# Editing an antibody Fv against a bacterial KTSC domain

The binder covers a surface built from several strands, the loops adjoining them and a stretch of helix. This surface, rich in charged and small polar side chains, belongs to a KTSC domain-containing protein from Pseudomonadota. All structures and binding effects described here are calculated, and none has been measured.

Target sequence: MTRLAFILALLFAAPWEEAETVDVKDRGLVDLAPFTCQDVTRSSVISRVCYDSESQRMLVQRHASYEQYCDVPKNAIGALLNAPSMGQYFNANIKAADHDGNRLYDCPST

Starting Fv: VH: DVQLQESGPSLVKPSQTLSLTCSVTGDSTTNDDWSWIRKFPGNRLEYMGYVEFDGDAEYNPSLKSRISITRDTSKNQYYLDLNSVTTEDTATYYCANDDGEYWGQGTLVTVSA VL: DIVLTQSPATLSVTPGNSVSLSCRASQSVRPNLHWYQQKSHESPRLLIKAASTRMSGIPSRFSGSGSGTDFTLSINSVETEDFGMYFCQQANNNQYTFGGGTKLEIK

Predicted starting complex, target first:
């Protein structure tokens, strides 16, 4: 009885899409598999937002580079994506320091 | 009206630092990200990098070892420093806001002995 | 390295006719592909961002399409003010790349 039928089934199986990995500033390569990513077309500076709700980690692509932010609540992602200016919202609410000079969502040293 | 104007030397010797200033009027440099782009002879463009609202800068990796982009909010200016220039850095240098909505006129810089 | 290849290098057109300019990337740039115009003796101007989003003040005869590796800038009913150079640009994978440009000229 022939090995051909089993081999034929493998030949018609679609390959799984390769996991996407990006180089994140001050982190190195990060696998995007746990993230939900959205391309952004209406912002001058932001081109992609990725979020992992389990770890509350946000990645943002600004121009050619990815940056990471930690402990970002899901509602901040929604507010960013719906802001009149995503760049201004991001700068003021995600990246900017509070009045004590502390950046709210900076990630701890890996 | 937002206006940008490049200023600096038109001639720089090899191995020196090329320093350019972009003066911004009609908007604050704290309200946007601000870029440098250059155009080589033969119509090739290169994006050099930008400085953010808070003074952070990002650079094209091809230039990262020798480029610096900074700003002075009190003068409403931002700057390009390109170290260790060669004749291959001869180009027209443009400053622009990040949207590409506002551009300077461009300044030709020749690198020659 | 991501290479952008623009074609044709020169495109001659009679005003009133429509044209399409091609930009092809050596690997996917998603929709993060931008189109610039530079007329003679002028600074570049951003026309289209993110493949298809027309910038404010850009005439509706300009449109962009494509995703991944194949992108098109279309100009319906070319006007005499449209002649000049057109560049595509991408910023992905820590690389900033412009295409070599297409010269749009009167036929």
């Amino acid at each position: 009885m022939t090995r051909l039928a089993f081999i034929l089934a493998l030949l018609f199986a679609a390959p799984w899409e390769e996991a996407e990995t990006v180089d994140v500033k001050d982190r190195g390569l990060v696998d995007l598999a746990p993230f939900t990513c959205q391309d952004v077309t209406r912002s001058s500076v932001i081109s992609r937002v990725c979020y992992d709700s389990e770890s509350q980690r946000m990645l943002v692509q600004r121009h050619a580079s990815y940056e990471q932010y930690c402990d970002v609540p899901k509602n901040a992602i929604g507010a960013l994506l719906n802001a009149p200016s995503m760049g201004q919202y991001f700068n003021a609410n995600i990246k900017a320091a509070d009045h004590d000079g502390n950046r709210l969502y900076d990630c701890p040293s890996t | 009206d937002v206006q940008l104007q490049e200023s600096g030397p038109s001639l720089v010797k090899p191995s020196q630092t090329l320093s350019l200033t972009c003066s911004v009027t009609g908007d604050s440099t704290t309200n946007d990200d601000w870029s440098w782009i250059r155009k080589f002879p033969g119509n090739r463009l290169e994006y050099m990098g930008y400085v953010e609202f808070d003074g952070d800068a990002e650079y094209n990796p091809s230039l990262k070892s020798r480029i610096s982009i900074t700003r002075d909010t009190s003068k409403n200016q931002y700057y390009l420093d390109l170290n260790s220039v060669t004749t291959e850095d001869t180009a027209t240098y443009y400053c622009a806001n990040d949207d590409g909505e506002y551009w300077g006129q461009g300044t030709l810089v020749t690198v020659s002995a | 390295d991501i290479v952008l290849t623009q074609s044709p290098a020169t495109l001659s057109v009679t005003p009133g006719n429509s044209v399409s300019l091609s930009c092809r990337a050596s690997q996917s740039v998603r929709p993060n592909l931008h189109w610039y115009q530079q007329k003679s003796h002028e600074s570049p101007r951003l026309l289209i961002k993110a493949a298809s989003t027309r910038m404010s003040g850009i005439p509706s005869r300009f449109s962009g399409s494509g995703s991944g590796t194949d992108f098109t800038l279309s100009i319906n009913s070319v006007e005499t003010e449209d002649f000049g150079m057109y560049f595509c640009q991408q910023a992905n994978n820590n690389q900033y790349t412009f295409g070599g440009g297409t010269k749009l000229e009167i036929k």

HC and LC denote the binder's heavy and light chains, and residues without either label belong to the target. Numbering runs sequentially along each chain and follows no antibody scheme. Each variant is made from, and compared with, the incumbent, meaning the best design so far.

At the outset, acidic residues in HC CDR-H1 and CDR-H2 face the target's Lys25, Arg62, Lys95 and Arg103. CDR-H3 meets Ser44, Val45 and His63, while the LC lies along Asp39, the loop following it and the region from Gln61 to Ser65.

## LC P31I

With isoleucine replacing proline in CDR-L1, the variant is predicted to bind more tightly. Both side chains rest against Asp39, so the local contact does not explain the gain. Farther away, HC Asp33 gains a hydrogen bond to His63, while HC Asp98 leaves Val45, LC Ala91 leaves His63 and LC Thr53 loses its bond to the Thr41 backbone. Proline restricts backbone geometry, and removing it may let the loop settle more comfortably. The variant becomes the incumbent.

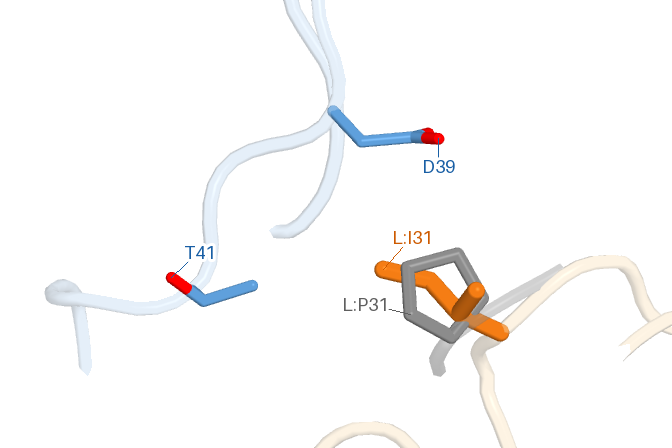
LC P31I near target Asp39 and Thr41, with the old side chain in gray, the new one in orange and target residues in blue. Here and below, any dashes link polar atoms that lie close in one sampled model; the description keeps to bonds found in a majority of the models.

## LC R30K

Lysine at the preceding CDR-L1 position is predicted to bind far more weakly. LC Arg30 forms a salt bridge with Asp39, hydrogen-bonds to Gln61 and lies against Arg48 despite their like charges. The lysine variant cannot be placed reliably on the target, so its contacts are unknown. Arginine's flat guanidinium group can donate hydrogen bonds in several directions and stack on another arginine, and lysine's compact amino group is probably a poor substitute. The incumbent stands.

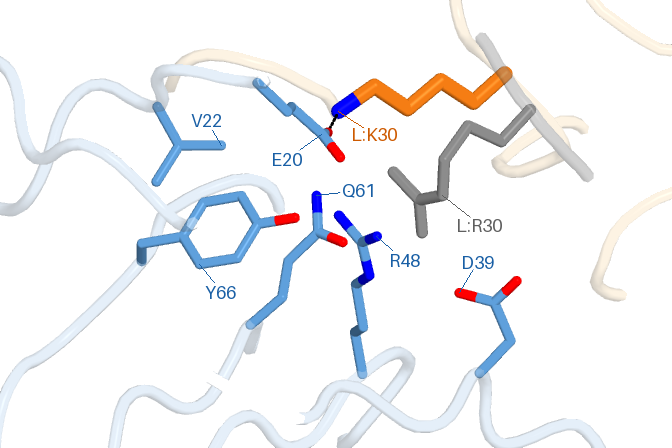
LC R30K with target Glu20, Val22, Asp39, Arg48, Gln61 and Tyr66.

## HC D54Q

This CDR-H2 edit is predicted to weaken binding. HC Asp54 makes salt bridges with Lys95 on the helix and Arg103 in a loop. Glutamine still touches Lys95 and finds a hydrogen bond to Asn91, but it carries no charge. A neutral bond apparently does not repay the loss of ion pairing at this basic patch, and aspartate stays.

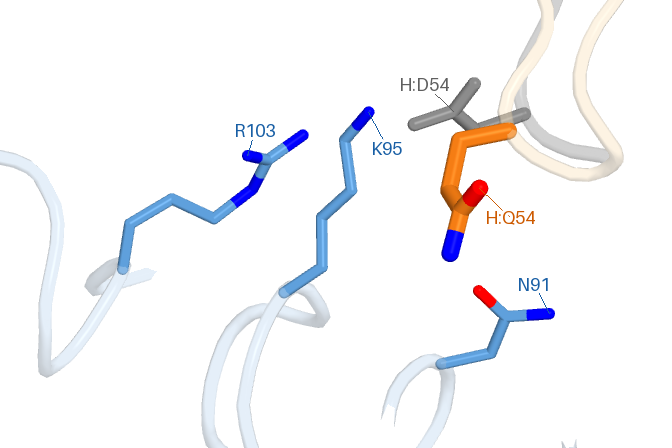
HC D54Q with target Asn91, Lys95 and Arg103.

## LC N94S

Shortening this CDR-L3 residue gives a variant predicted to bind more weakly. LC Asn94 hydrogen-bonds to Asp23 and Ser65, and its backbone pairs with that of Ala64. Serine preserves only the backbone bond, probably because its hydroxyl lacks the reach of the amide. Other contacts also lapse, including the salt bridge from HC Asp54 to Arg103. Asparagine is retained.

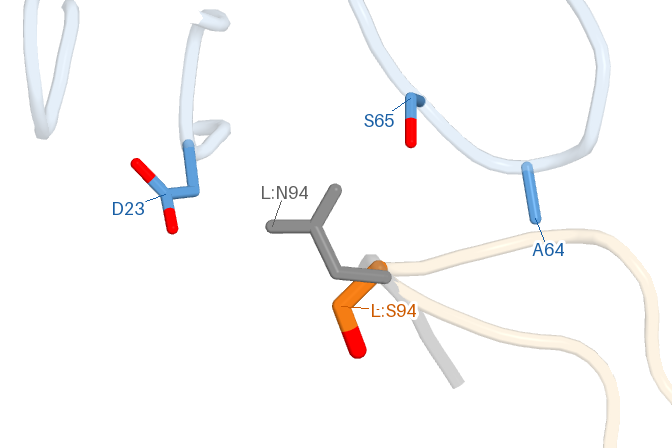
LC N94S with target Asp23, Ala64 and Ser65.

## LC I31M

Methionine in place of the CDR-L1 isoleucine is predicted to bind about as tightly. It leans on Asp39 just as isoleucine does, although HC Asp33 loses some contact with His63. Since branched and unbranched side chains serve equally, the earlier gain may owe more to removing proline than to a precise fit. The incumbent keeps isoleucine.

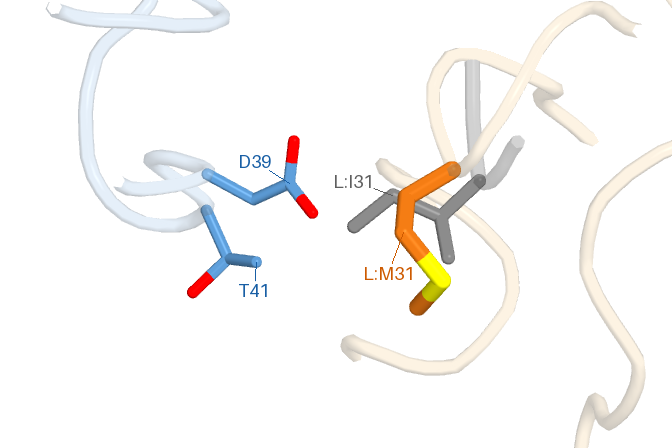
LC I31M with target Asp39 and Thr41.

## HC Y50R

Predicted binding is far weaker with arginine at this CDR-H2 position. The ring of HC Tyr50 sits against His63, a loop residue that both binder chains approach. No dependable arrangement of the complex emerges with arginine, so the cause can only be inferred. The edit removes an aromatic partner for the histidine and introduces positive charge near Arg62, and either could be costly. Tyrosine remains.

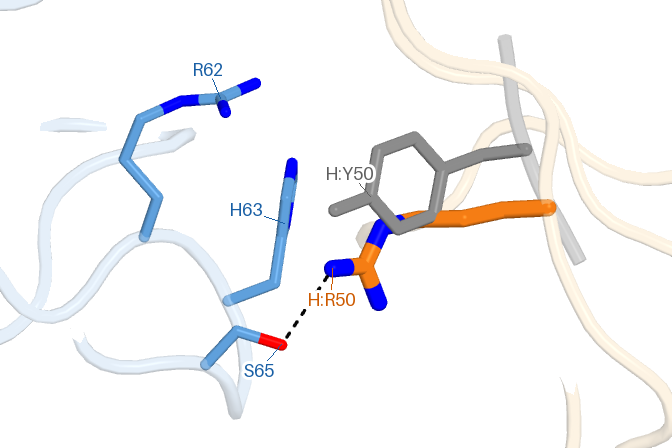
HC Y50R with target Arg62, His63 and Ser65.

## HC N31I

An isoleucine in CDR-H1 is predicted to tighten binding. The original asparagine touches only Gln88, whereas isoleucine spreads across Gln88, Asn91 and Ala92 on the helix, and its backbone hydrogen-bonds to Asn91. Its neighbors engage as well: HC Asp32 bonds to Gln88, HC Asp33 bonds to Asn91 and HC Phe53 reaches Ala96, though HC Asp99 loses some contact with Ser44.

Even a polar helix offers nonpolar surface, here an alanine methyl group and the carbon stems of the amide side chains. Covering it plausibly seats the whole loop better. The new incumbent carries LC P31I/HC N31I.

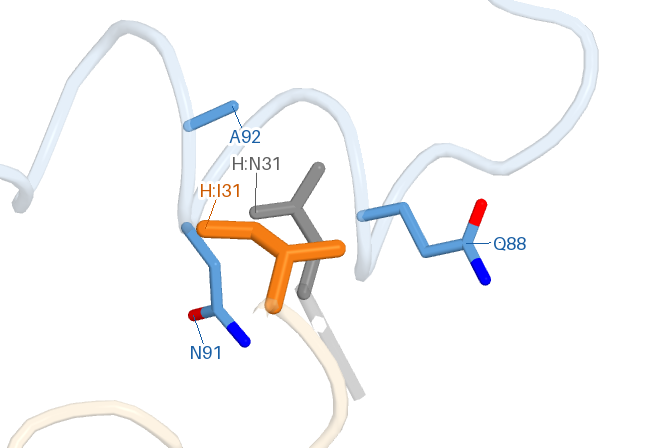
HC N31I with target Gln88, Asn91 and Ala92, the old binder laid onto the new pose.

## HC F53L

The leucine variant in CDR-H2 is predicted to bind more weakly. HC Phe53 covers Asn91, Lys95 and Ala96, but leucine holds no consistent contact with the target. HC Ile31 also loses its contacts with Gln88 and Ala92 and its backbone bond to Asn91, and gains elsewhere do not compensate. Hydrophobicity alone seems insufficient: the broad ring probably supplies the reach that steadies both loops against the helix. Phenylalanine is kept.

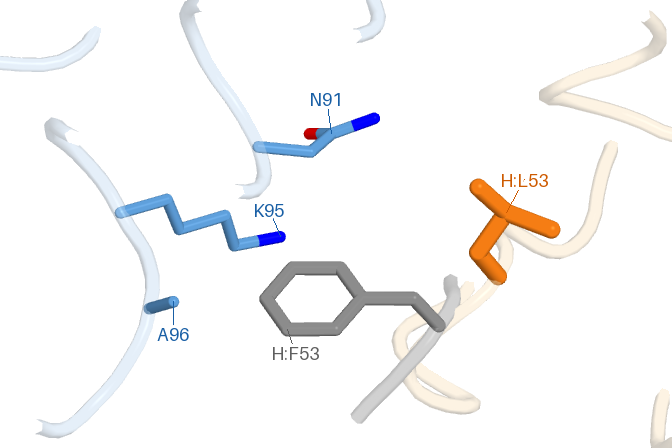
HC F53L with target Asn91, Lys95 and Ala96.

## LC R30K with HC Ile31 present

On the current incumbent, this CDR-L1 edit is again predicted to bind far more weakly. This time the contacts can be read. Arginine pairs with Asp39 and lies against Arg48, whereas lysine turns to Glu20 and remains close to the positive charge of Arg48. LC Ile31 comes off Asp39, and LC Asn32 comes off Ser47. A salt bridge to a different partner apparently cannot hold the loop in the same way, and the incumbent is unchanged.

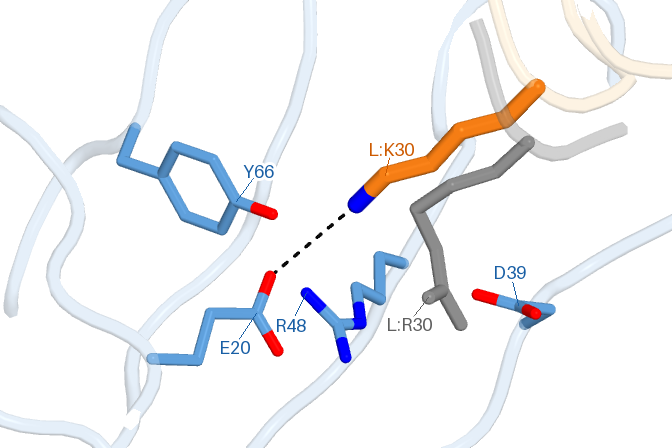
LC R30K with target Glu20, Asp39, Arg48 and Tyr66.

## LC A91Y

A much larger side chain in CDR-L3 leaves predicted binding about the same. Alanine touches Ala64, while tyrosine extends to Ser47 and displaces LC Asn32 from it. New hydrogen bonds join LC Asn32 to Gln61 and LC His34 to the Ser44 backbone, but LC Asn93 loses its backbone bond to Ala64 and LC Lys49 loses contact with Ser43. The gains and losses appear to cancel, so alanine stays.

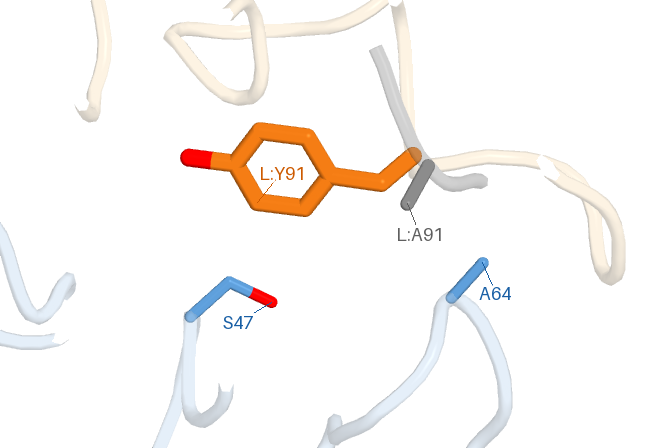
LC A91Y with target Ser47 and Ala64.

## LC N32F

The variant with phenylalanine at this CDR-L1 site is predicted to bind much like the incumbent. Asparagine touches Ser47, and the ring covers both Ser47 and Asp39. The backbones of LC Asn92 and LC Asn94 gain bonds to Gln61 and Ser65, respectively. However, LC Ile31 gives up Asp39, LC His34 gives up Ser44 and LC Ala91 gives up Ala64. The added bulk seems mainly to redistribute contact, and the edit is not carried forward.

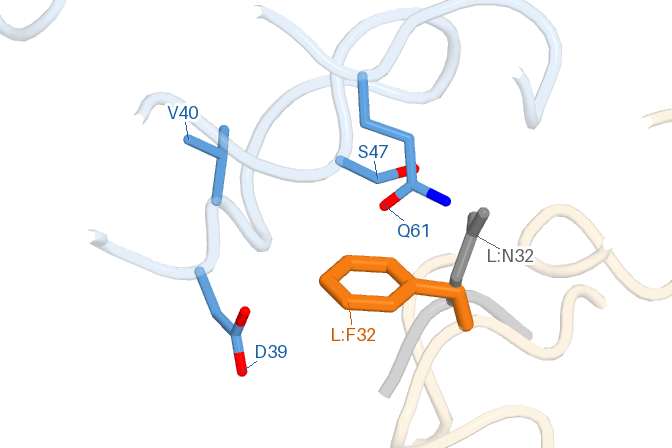
LC N32F with target Asp39, Val40, Ser47 and Gln61.

## LC R30N

Asparagine in place of the CDR-L1 arginine is predicted to bind far more weakly. Short and neutral, it forfeits the Asp39 salt bridge and the contact with Arg48, and finds no lasting partner. LC Asn32 and LC His34 also slip from Ser47 and Ser44. Any relief from removing a positive charge beside Arg48 appears small against the loss of an anchor. Arginine stays.

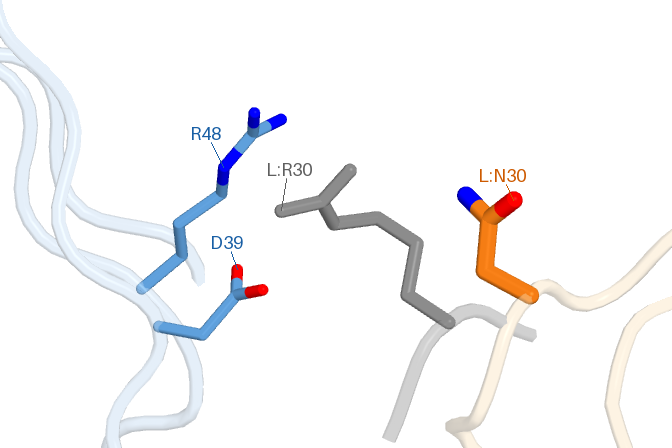
LC R30N with target Asp39 and Arg48.

## HC D99E

Lengthening this acidic CDR-H3 residue by a methylene group gives a variant predicted to bind more tightly. Aspartate engages the target only through a hydrogen bond from its backbone to Ser44. Glutamate keeps that bond, adds others to Ser43, Ser44 and the Ser44 backbone, and nestles against Ser43 and Val45. The charge is unchanged, so reach is the likely explanation: the carboxylate can now meet the loop's hydrogen-bond donors. The incumbent becomes LC P31I/HC N31I/HC D99E.

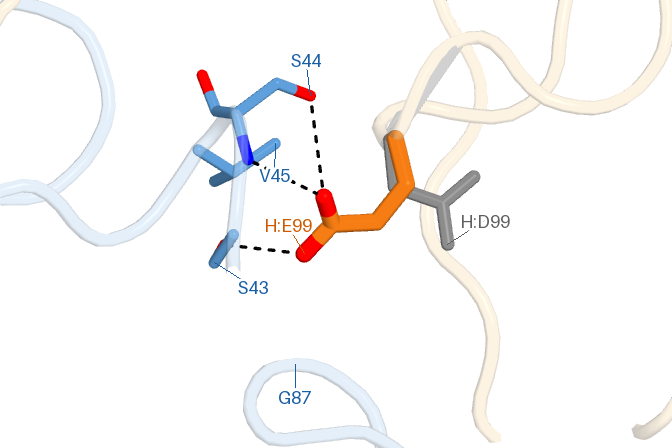
HC D99E with target Ser43, Ser44, Val45 and Gly87.

## HC D32P

Proline at this CDR-H1 position is predicted to weaken binding greatly. HC Asp32 hydrogen-bonds to Gln88, whereas proline merely grazes Asn91. The adjacent HC Ile31 loses its hold on Gln88 and Asn91, including its backbone bond, while HC Thr30 moves against Gln88. Proline lacks a backbone NH and limits rotation, so it probably reshapes the loop as well as removing a polar contact. Aspartate is retained.

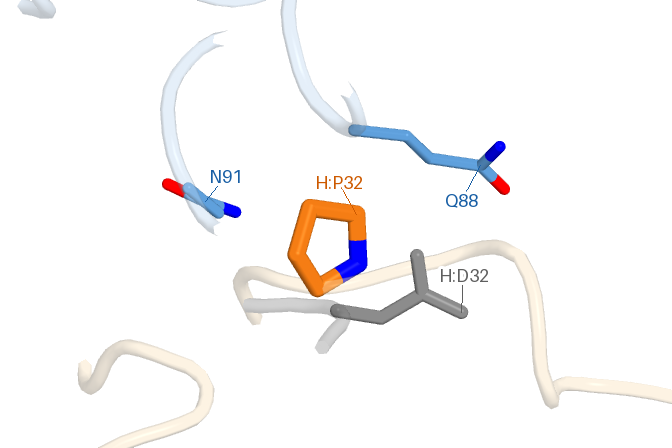
HC D32P with target Gln88 and Asn91.

## LC R30Q

With glutamine at this CDR-L1 site, predicted binding is far weaker. Although longer than asparagine, it only brushes Gln61 and reproduces none of arginine's interactions with Asp39, Arg48 and Gln61. HC Glu52 also loses some contact with Lys95. Taken with the lysine and asparagine variants, this suggests that neither charge nor a polar tip suffices without arginine's length and planar head. The incumbent holds.

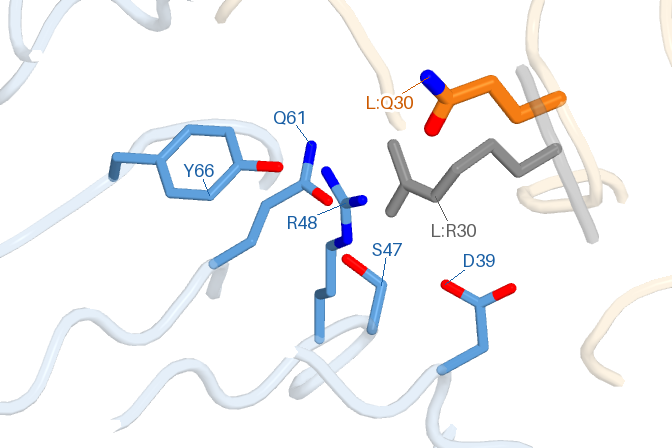
LC R30Q with target Asp39, Ser47, Arg48, Gln61 and Tyr66.

## LC N32T

Threonine in CDR-L1 makes little difference to predicted binding. In the present incumbent, LC Asn32 both touches Ser47 and hydrogen-bonds to it, and threonine keeps only the touch. At His63, HC Tyr50 loses a hydrogen bond while HC Asp33 gains contact. Since phenylalanine is also tolerated here, the bond to Ser47 probably contributes little. Asparagine remains.

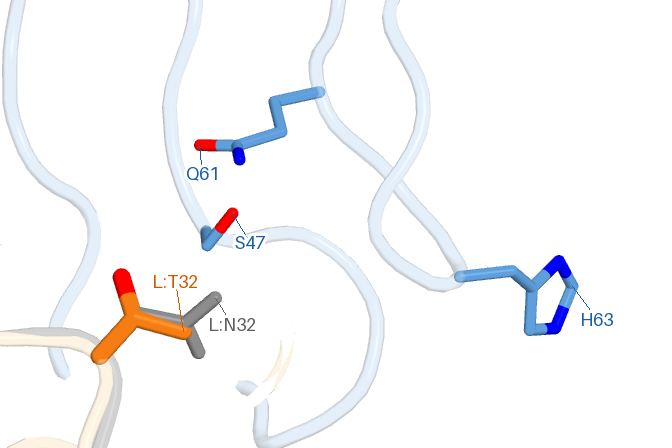
LC N32T with target Ser47, Gln61 and His63.

## The final design

The best design is LC P31I/HC N31I/HC D99E. It is predicted to bind far more tightly than the starting Fv, and its interface is modelled with confidence.

Final Fv: VH: DVQLQESGPSLVKPSQTLSLTCSVTGDSTTIDDWSWIRKFPGNRLEYMGYVEFDGDAEYNPSLKSRISITRDTSKNQYYLDLNSVTTEDTATYYCANDEGEYWGQGTLVTVSA VL: DIVLTQSPATLSVTPGNSVSLSCRASQSVRINLHWYQQKSHESPRLLIKAASTRMSGIPSRFSGSGSGTDFTLSINSVETEDFGMYFCQQANNNQYTFGGGTKLEIK

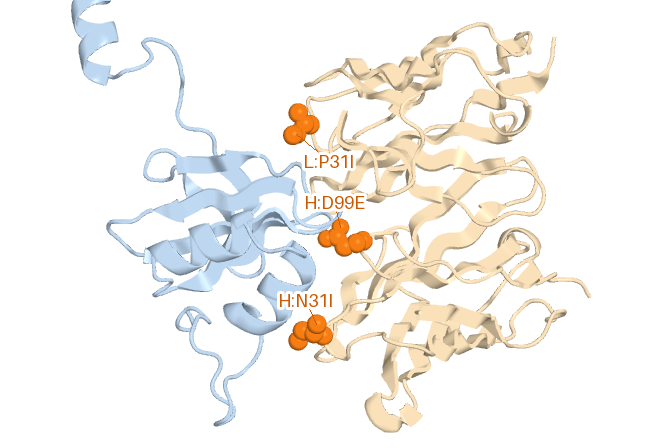
The whole final complex, with the target in pale blue, the binder in pale orange and side chains that differ from the start as orange spheres.

## What the predictions favor against this target

On the helix, the predictions favor nonpolar cover: isoleucine at HC 31 over Gln88, Asn91 and Ala92, and an aromatic ring at HC 53 over Asn91, Lys95 and Ala96. Between these sites and the rest of CDR-H1, loop shape appears to matter, with aspartate at HC 32 strongly preferred to proline.

The basic patch favors acids, as HC Asp54 shows at Lys95 and Arg103. HC Asp33, Glu52, Asp56 and Glu58 also form salt bridges with the target, although no variant tests them. The loop from Ser43 to Val45 favors the reach of glutamate at HC 99.

The site formed by Asp39, Arg48 and Gln61 calls for arginine at LC 30. The region from His63 to Ser65 favors tyrosine at HC 50 and asparagine at LC 94, though the latter shows only its backbone bond in the final model. LC 31 takes isoleucine or methionine in preference to proline, while LC 32 and LC 91 accept larger residues without predicted gain.

The edits to avoid are those that replace LC Arg30, even with lysine, put arginine at HC 50 or proline at HC 32, neutralize HC Asp54, or shrink HC Phe53 or LC Asn94.